# Editing an antibody Fv against 3-methyl-2-oxobutanoate hydroxymethyltransferase

The target is bacterial 3-methyl-2-oxobutanoate hydroxymethyltransferase: MKNILLTFAILFSAFVSAQANEVDVKNTINLFFDAFHKQDSVQLKAVATNTVILQTIGADKDGNTVVKTESYSDFIKNIVSIPEEVNFKEKLTSYTIKIDGDMANAWTEYEFWLNGKFSHCGVNSFQLFKDNGEWKIIYLIDTRRKKGCN

The starting Fv, numbered sequentially along each chain, is: VH: EVQLVESGPALVKPTQTLTLTCSFSGFSLTFKILLLSWIRQPPGKALEWLALIILLEFSGYITYSSSLKTRLTISKDTSKSQVVLTMTNMDPVDTATYYCARKGRNHPEFPEQRPLWGRGTLVTVSS VL: QPVLTQPPSASGTPGQRVTISCSGSSSNNGELLFSWYQQVPGTAPKLLIYGDERDHSGVPDRFSGSKSATSASLAISGLQSEDEADYYCAAWVSSDKLVMVFGGGTKLTVL

Predicted complex (target, then binder):
Amino acid sequence: MKNILLTFAILFSAFVSAQANEVDVKNTINLFFDAFHKQDSVQLKAVATNTVILQTIGADKDGNTVVKTESYSDFIKNIVSIPEEVNFKEKLTSYTIKIDGDMANAWTEYEFWLNGKFSHCGVNSFQLFKDNGEWKIIYLIDTRRKKGCN
Amino acid sequence: EVQLVESGPALVKPTQTLTLTCSFSGFSLTFKILLLSWIRQPPGKALEWLALIILLEFSGYITYSSSLKTRLTISKDTSKSQVVLTMTNMDPVDTATYYCARKGRNHPEFPEQRPLWGRGTLVTVSS
Amino acid sequence: QPVLTQPPSASGTPGQRVTISCSGSSSNNGELLFSWYQQVPGTAPKLLIYGDERDHSGVPDRFSGSKSATSASLAISGLQSEDEADYYCAAWVSSDKLVMVFGGGTKLTVL
């Protein structure tokens, strides 16, 4: 009886801790998109490392599929430059999060909307690390498509 | 310094189609996000907004003046960092200086993203 | 599309404060996002005010703006002879369609 109750208490504590870690990763991703939508350059810098890599799968001028890399500072510059009368929204439709110690991955399906009109959908693939108790983005790559969206 | 330059014909005949190009100069090689309007001003008259194009890397949005939308098309040339305005069925009342203008933000961290106007190009519609 | 109404002219003497009004109707309850432009004859328009904020890239602090949902005002304090120009209000409609309109312009004379 005592050993069974202790075993359940240990398993319950581990389950609660796993849920808290997953919630914390999800919170960092949500802070990133909140800053993105608010065009908040300070918070965009705060949710990522200074060495963060940002990439997109797309086409080059000849139509070949390539990986395009954008500096995070150029990304921030482009976002904060959008005039306030322009409404843009990235809606995350799902999260799949995996955690191994101080490393996390997040697979987020999304829709992008511009001035109330659907534009495209895709997936964000995030890599994060836990820096002094806080999850920070170290890598983001996305896909985008206009067909095959729900 | 970043500049916008309008180019196109100085003279068109009635019923012809006008094509104007807005080109950027003094830019970095990266052209990622653009909000650009076309505006005209007949000699001695008020400014008139014609069209807006919003270009995000994989997304876009275009609006037109309601009174002129059947005659206007705005597009981009992806290879040349250019925006093109086409206006059909020109009439002498369309004689005006045509401007392109970048809508931007005067942000302290990124002063190069400020709003800009081109110098304009006069288009005369006459036989 | 909303219509923006400005007085066709305004005047003042050097050192005075002059205000130029701009009024419009909201279309189906969208807020109007106002801006003000100065046009010296023979030149392209220059942005002065966006919303109620002065464009800091060379616009003197004697230019200021105020706004409501359907109206805006441009104020010029300490009027100077070089302020003689045409002034246009403009508005973006903050609805699902991004359209812009200009007012008819106000010719400001410095006496």
């Amino acid at each position: 009886m005592k050993n069974i109750l202790l075993t359940f208490a240990i398993l319950f504590s581990a389950f609660v801790s796993a849920q808290a870690n997953e919630v914390d990763v999800k919170n960092t991703i949500n802070l990133f998109f909140d800053a993105f939508h608010k065009q908040d350059s300070v918070q965009l810098k705060a949710v990522a490392t200074n060495t963060v890599i940002l990439q997109t799968i797309g086409a080059d001028k000849d139509g070949n599929t390539v990986v395009k890399t954008e500096s995070y500072s150029d990304f921030i510059k482009n976002i904060v430059s959008i005039p306030e009368e322009v409404n843009f929204k990235e809606k995350l439709t799902s999260y799949t999060i995996k955690i191994d110690g101080d490393m996390a991955n997040a697979w987020t399906e999304y829709e992008f909307w511009l001035n109330g009109k659907f534009s495209h959908c895709g997936v964000n693939s995030f890599q994060l690390f836990k820096d002094n108790g806080e999850w920070k983005i170290i890598y983001l790559i996305d896909t985008r498509r206009k067909k095959g969206c729900n | 310094e970043v500049q916008l330059v309008e180019s196109g014909p100085a003279l068109v005949k009635p019923t012809q189609t006008l094509t104007l190009t807005c080109s950027f100069s003094g830019f970095s090689l990266t052209f990622k996000i653009l909000l650009l309007s076309w505006i005209r001003q007949p000699p001695g008259k008020a400014l008139e907004w014609l069209a807006l194009i919003i270009l995000l890397e994989f997304s876009g949005y275009i609006t037109y003046s309601s009174s002129l939308k059947t005659r206007l098309t705005i597009s981009k040339d992806t290879s040349k960092s250019q925006v093109v305005l086409t206006m059909t069925n020109m009439d002498p009342v369309d004689t005006a200086t045509y401007y392109c203008a970048r809508k931007g933000r005067n942000h302290p961290e990124f002063p190069e993203q400020r709003p800009l106007w081109g110098r304009g190009t006069l288009v005369t519609v006459s036989s | 599309q909303p219509v923006l109404t400005q007085p066709p002219s305004a005047s003042g003497t050097p050192g005075q404060r002059v205000t130029i009004s701009c009024s419009g109707s909201s279309s189906n309850n969208g807020e109007l996002l106002f801006s003000w432009y100065q046009q010296v004859p023979g030149t392209a328009p220059k942005l002065l005010i966006y919303g109620d904020e002065r464009d800091h890239s060379g616009v003197p602090d004697r230019f200021s703006g105020s706004k409501s949902a359907t109206s805006a005002s441009l104020a010029i304090s300490g009027l100077q002879s070089e302020d003689e120009a045409d002034y246009y209000c403009a508005a973006w409609v903050s609805s699902d369609k991004l359209v812009m309109v200009f007012g008819g312009g106000t010719k400001l004379t410095v006496l």

All structures here are predicted, and each binding outcome is computed from them rather than measured.

1. The starting Fv serves as the template, the best design so far. The first edit is VH Ile33→Leu, in CDR-H1, where isoleucine rests against target Asn78 and Ile82. With leucine introduced, predicted affinity holds steady, and the template stands. Leucine keeps only the Ile82 contact, and VH Glu57 trades its salt bridge to target Arg144 for a backbone hydrogen bond. Both lost interactions appear replaceable.

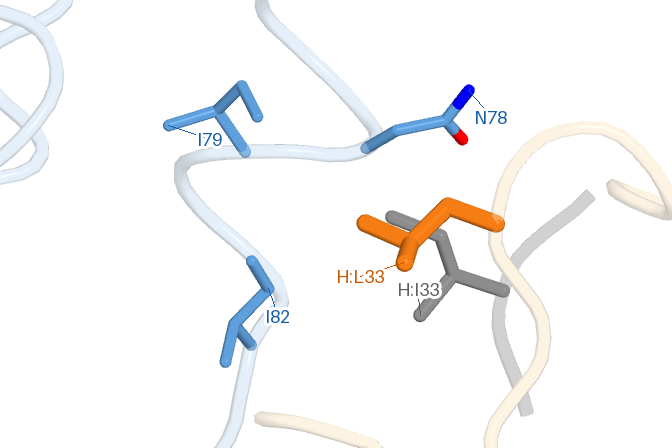
VH Ile33→Leu, with the old side chain gray, the new one orange, and target Asn78, Ile79 and Ile82 blue. These views use one predicted model apiece and draw its polar contacts as dashes; the discussion ignores those that don't recur across predictions.

2. VL Leu98→Tyr changes a CDR-L3 residue that touches target Glu85. This mutant is predicted to bind less strongly and is set aside. Tyrosine reaches target Val86 and hydrogen-bonds to Asn115 and the backbone of Glu85 and Asn87. Accommodating its ring and stripping water from these polar groups may cost more than the new bonds return.

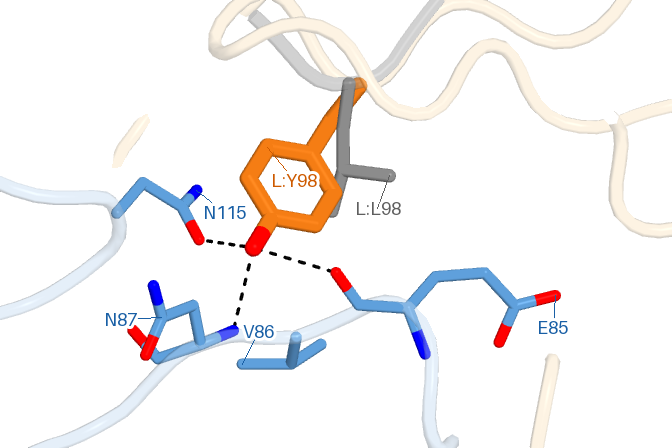
VL Leu98→Tyr with target Glu85, Val86, Asn87 and Asn115.

3. VH Leu35→Trp enlarges a CDR-H1 side chain lying on target Pro83 and Val86. Here, modelled binding stays where it was, as does the template. Tryptophan adds target Glu85 to these contacts, but VH Lys103 stops packing against that glutamate, so the changes may cancel.

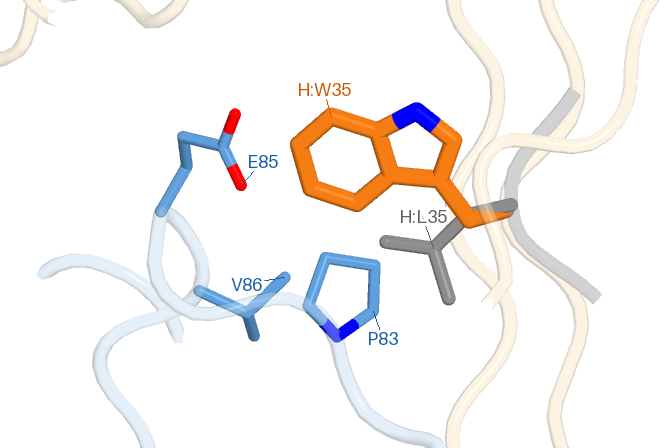
VH Leu35→Trp with target Pro83, Glu85 and Val86.

4. VL Leu33→Tyr alters a CDR-L1 contact with target Glu85. Relative to the template, the edit is predicted to be neutral, and it is not kept. Tyrosine spans target Glu84 and Glu85, but covering more of this charged loop probably buries little hydrophobic surface.

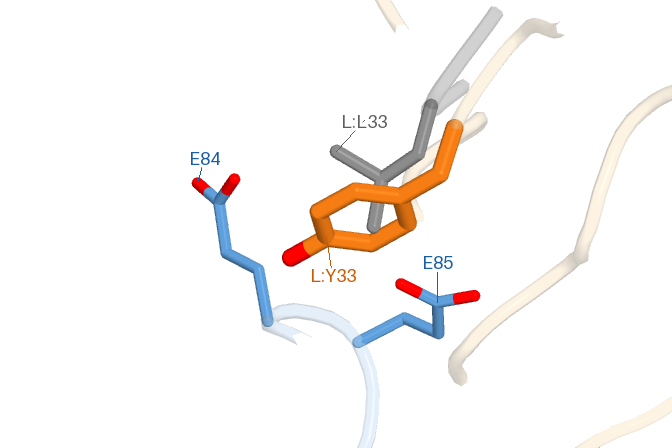
VL Leu33→Tyr with target Glu84 and Glu85.

5. VL Leu98→Ile moves the branch point of the side chain beside target Glu85. In this binder, the edit does not alter computed binding and is left out. Isoleucine additionally touches target Val86 and Asn115. Comparison with tyrosine suggests that the site accepts a medium aliphatic group more readily than a large polar ring.

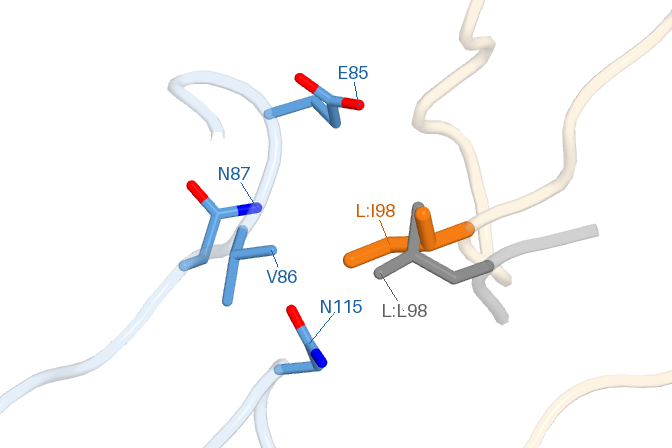
VL Leu98→Ile with target Glu85, Val86, Asn87 and Asn115.

6. VH Phe58→Thr replaces a CDR-H2 ring that lies against target His120, Arg144, Arg145 and Lys146. With threonine in place, predicted affinity falls, so phenylalanine stays. Of the four partners, only Arg144 remains. An aromatic face can cover histidine and long basic side chains, and threonine is probably too small to do so.

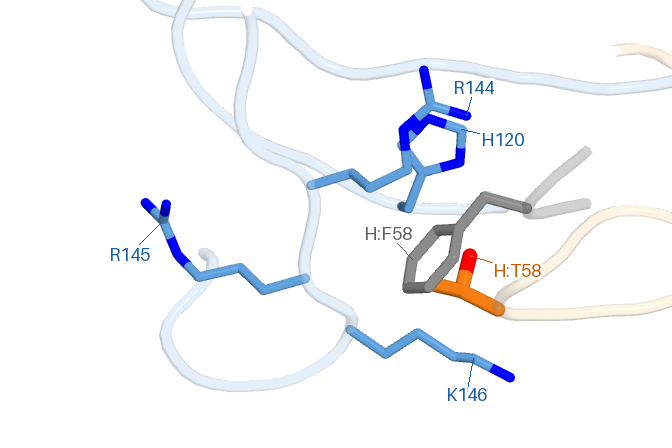
VH Phe58→Thr with target His120, Arg144, Arg145 and Lys146.

7. VL Asp96→Leu removes a CDR-L3 charge that only grazes target Asn115. The mutant is expected to bind as strongly as the template, which is retained. Leucine finds no lasting contact, suggesting that the position is too peripheral for this exchange to matter.

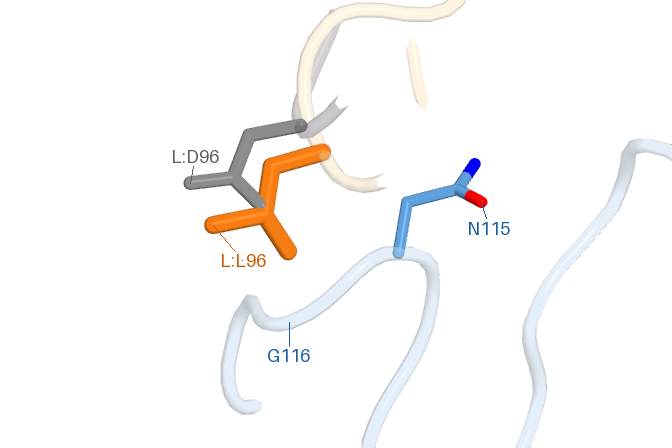
VL Asp96→Leu with target Asn115 and Gly116.

8. VH Lys32→Leu changes a CDR-H1 residue resting on target Asn78. For this edit, predicted binding stays level, and lysine is kept. Leucine hardly reaches Asn78, while VH Phe58 exchanges target His120 and Arg145 for Thr56, Gly58 and Ala59. The new packing may offset what is lost.

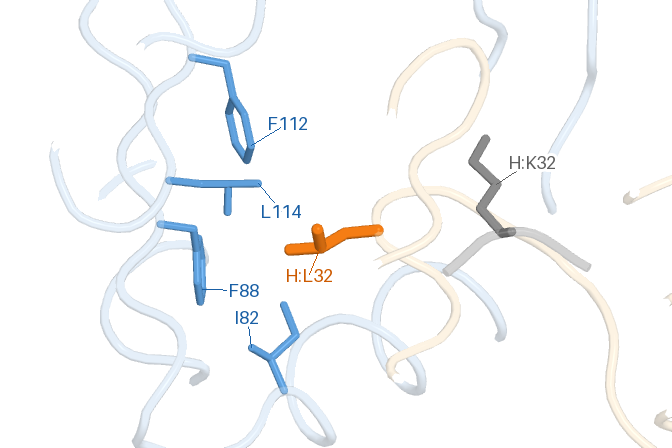
VH Lys32→Leu, with the old binder overlaid on the new pose, and target Ile82, Phe88, Phe112 and Leu114.

9. VH Tyr61→Gln replaces a CDR-H2 ring that contacts target Leu114 and Asn115. The edit is computed to be neutral for binding and is not adopted. Glutamine lies against target Leu114 and Lys117 and hydrogen-bonds to the Leu114 backbone, which plausibly compensates for the missing ring.

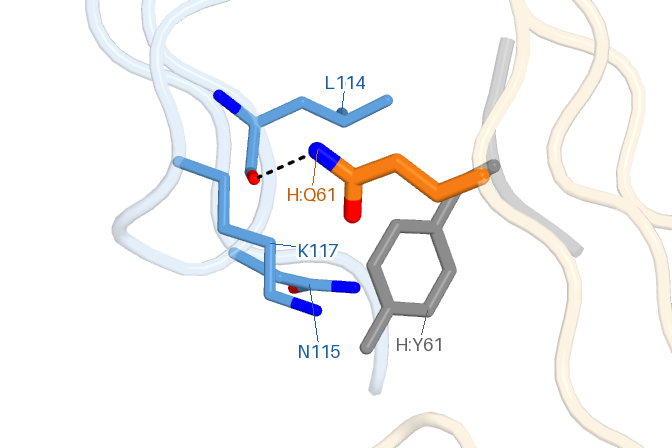
VH Tyr61→Gln with target Leu114, Asn115 and Lys117.

10. VH Leu35→Phe returns to the leucine on target Pro83 and Val86. In this binder, the edit boosts predicted binding, and the mutant becomes the template. Phenylalanine keeps both contacts and reaches target Ile82 as VH Ile33 leaves it, while VH Arg105 gains a hydrogen bond to target Gln39. The ring may fill this hydrophobic patch better than leucine without the extra bulk of tryptophan.

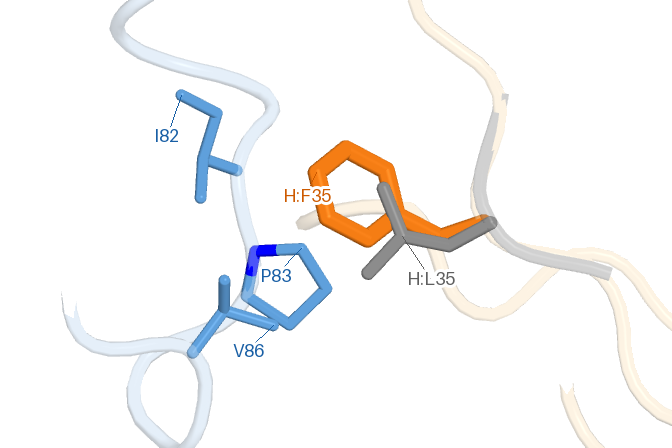
VH Leu35→Phe with target Ile82, Pro83 and Val86.

11. VH Leu29→Glu puts a charge at a CDR-H1 position with no stable target contact. With glutamate introduced, modelled affinity rises, and the edit joins VH Phe35 in the template. Glutamate makes no stable contact either, but VH Thr30 now meets target Asp74, and VH Thr30 and Lys32 form backbone hydrogen bonds to target Asn78. The benefit is probably indirect, through the seating of the loop, and comes despite losses that include the contact between VH Phe35 and target Ile82.

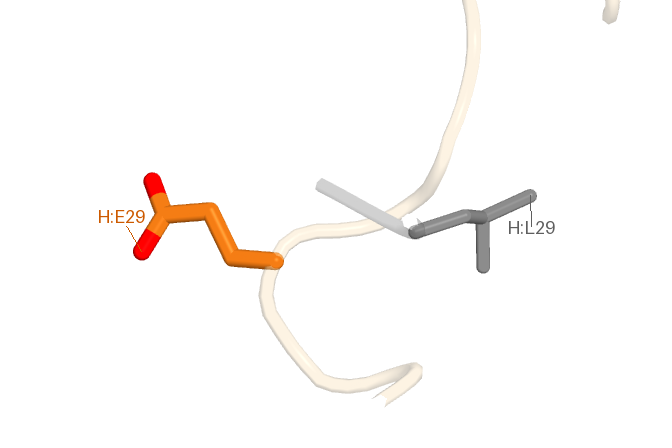
VH Leu29→Glu, with the old binder overlaid on the new pose and no target residue near enough to draw.

12. VH Glu57→Arg reverses a CDR-H2 charge that pairs with target Arg144 but sits near target Glu70. The mutant is predicted to bind far less strongly and is discarded. Arginine forms a salt bridge with Glu70 and touches target Phe75, yet the recently gained CDR-H1 contacts with target Asp74 and Asn78 disappear. Mutants 1 and 8 lose the Arg144 salt bridge without penalty, so repulsion from Arg144 or disturbance of CDR-H1 is the likelier cause.

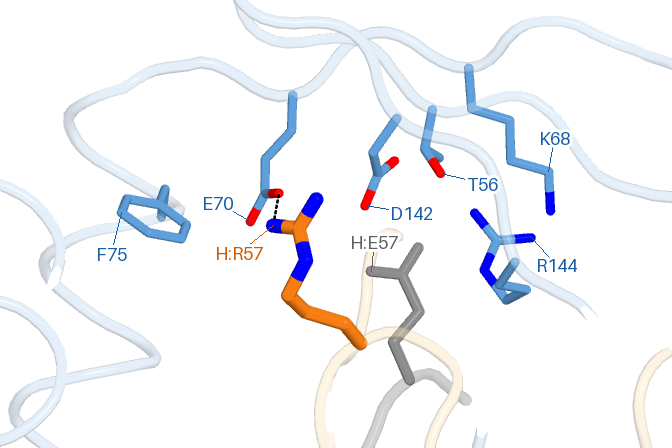
VH Glu57→Arg with target Lys68, Glu70, Phe75, Asp142 and Arg144.

13. VL Ser94→Gly removes a CDR-L3 side chain that brushes target Glu85. In this case, computed binding gets worse, and serine stays. Glycine has no consistent target contact, and VH Lys32 loses its hydrogen bond to target Asn78. The local contacts explain little, although glycine may loosen the loop.

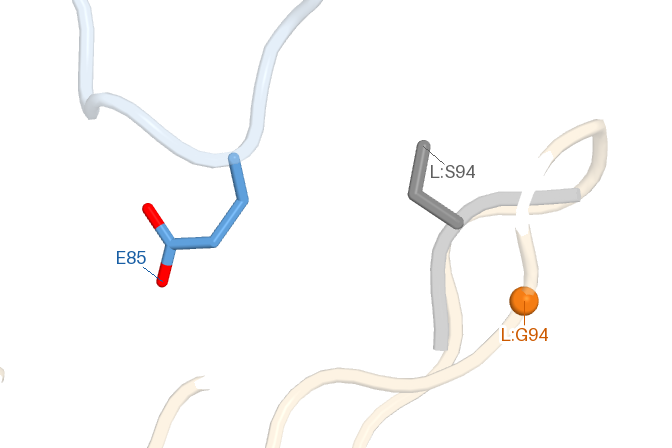
VL Ser94→Gly with target Glu85.

14. VH Tyr61→Val shortens a residue that now touches target Leu114, Asn115 and Lys117. Relative to the template, the edit is predicted to be detrimental, and it is dropped. Valine reaches only Leu114, and hydrogen bonds from VH Ser59 to target Ser119 and from VH Thr30 to target Asn78 vanish. The position seems to need the reach or polar tip that tyrosine and glutamine share.

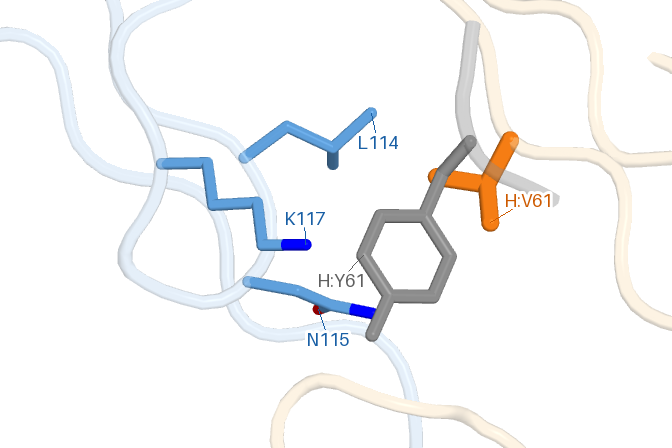
VH Tyr61→Val with target Leu114, Asn115 and Lys117.

15. VH Phe58→Pro revisits the ring against target His120, Arg144, Arg145 and Lys146. The edit sharply reduces modelled binding, and the template stands. Proline touches all four residues, but the Fv shifts on the target, and VH Thr30 and Lys32 lose their hydrogen bonds to target Asn78. Proline lacks an aromatic face and restricts the backbone, so it may reshape CDR-H2 while keeping the same neighbors.

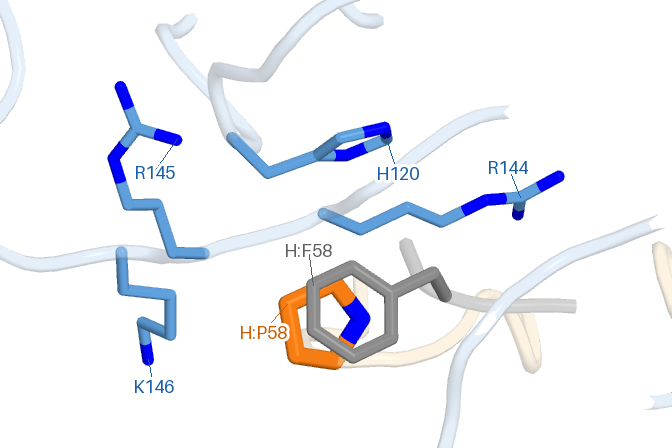
VH Phe58→Pro with target His120, Arg144, Arg145 and Lys146.

16. VH Phe35→Leu restores the original residue where phenylalanine contacts target Pro83 and Val86. With leucine back, predicted affinity falls, so phenylalanine is retained. Leucine has the same partners, but VH Leu56 and Arg105 lose their interactions with target Ile82. The ring is thus favored with or without VH Glu29, perhaps because it fills the space more closely.

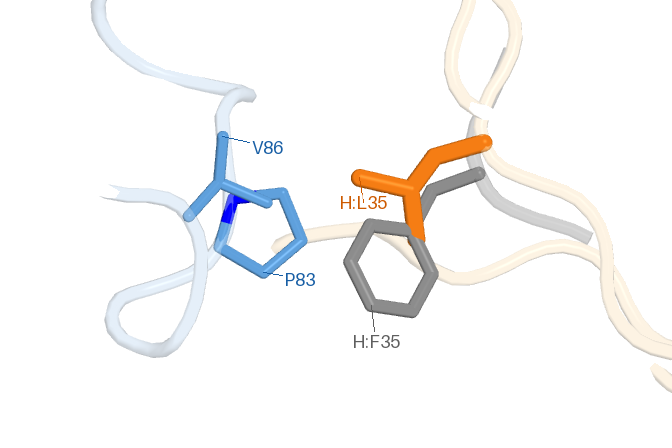
VH Phe35→Leu with target Pro83 and Val86.

17. VH Gly104→Val adds a side chain in CDR-H3, where glycine lightly touches target Ser81 and Pro83. The mutant is predicted to bind far more strongly and becomes the template. Valine's own contacts are just as marginal. Its neighbor VH Arg105, however, exchanges a hydrogen bond to the target Ile82 backbone for a backbone-to-backbone bond with Ser81 and packs against Gln39. VH Glu109 also regains a hydrogen bond to target Ser41. The β-branched valine probably steadies the loop in a shape suited to these bonds.

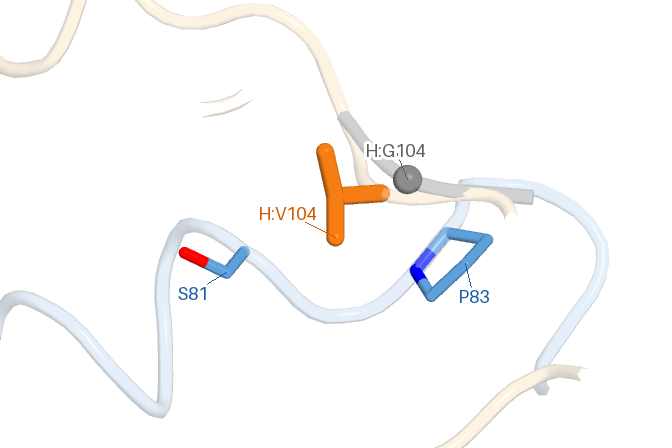
VH Gly104→Val with target Ser81 and Pro83.

The best design carries VH Leu29→Glu + Leu35→Phe + Gly104→Val. It is predicted to bind far better than the starting Fv, and its interface is modelled with confidence.

Its sequence is: VH: EVQLVESGPALVKPTQTLTLTCSFSGFSETFKILFLSWIRQPPGKALEWLALIILLEFSGYITYSSSLKTRLTISKDTSKSQVVLTMTNMDPVDTATYYCARKVRNHPEFPEQRPLWGRGTLVTVSS VL: QPVLTQPPSASGTPGQRVTISCSGSSSNNGELLFSWYQQVPGTAPKLLIYGDERDHSGVPDRFSGSKSATSASLAISGLQSEDEADYYCAAWVSSDKLVMVFGGGTKLTVL

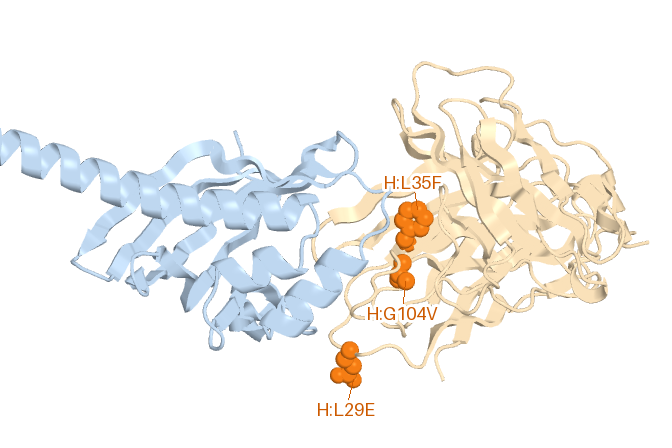
The final complex, with the target pale blue, the Fv pale orange, and side chains that differ from the start as orange spheres.

Against this target, the predictions favor hydrophobic packing on target Ile82, Pro83, Val86 and Phe112, supplied by VH Ile33, Phe35, Ile54 and Leu56. Phenylalanine is the best residue tried at VH 35. They also favor an aromatic ring at VH 58 against the basic patch, glutamate over arginine at VH 57 beside target Arg144, and a long side chain with a polar tip at VH 61. Salt bridges from VH Lys103, Glu109 and Glu112 to target Glu85, Lys45 and Lys77, respectively, add to the interface, although no edit tests them directly.

The models also reward residues that seem to position loops, namely VH Glu29 and Val104, whose neighbors make backbone hydrogen bonds to target Asn78 and Ser81. They disfavor threonine or proline at VH 58, valine at VH 61, glycine at VL 94 and tyrosine at VL 98. Extra VL contacts around target Glu85 bring no predicted gain.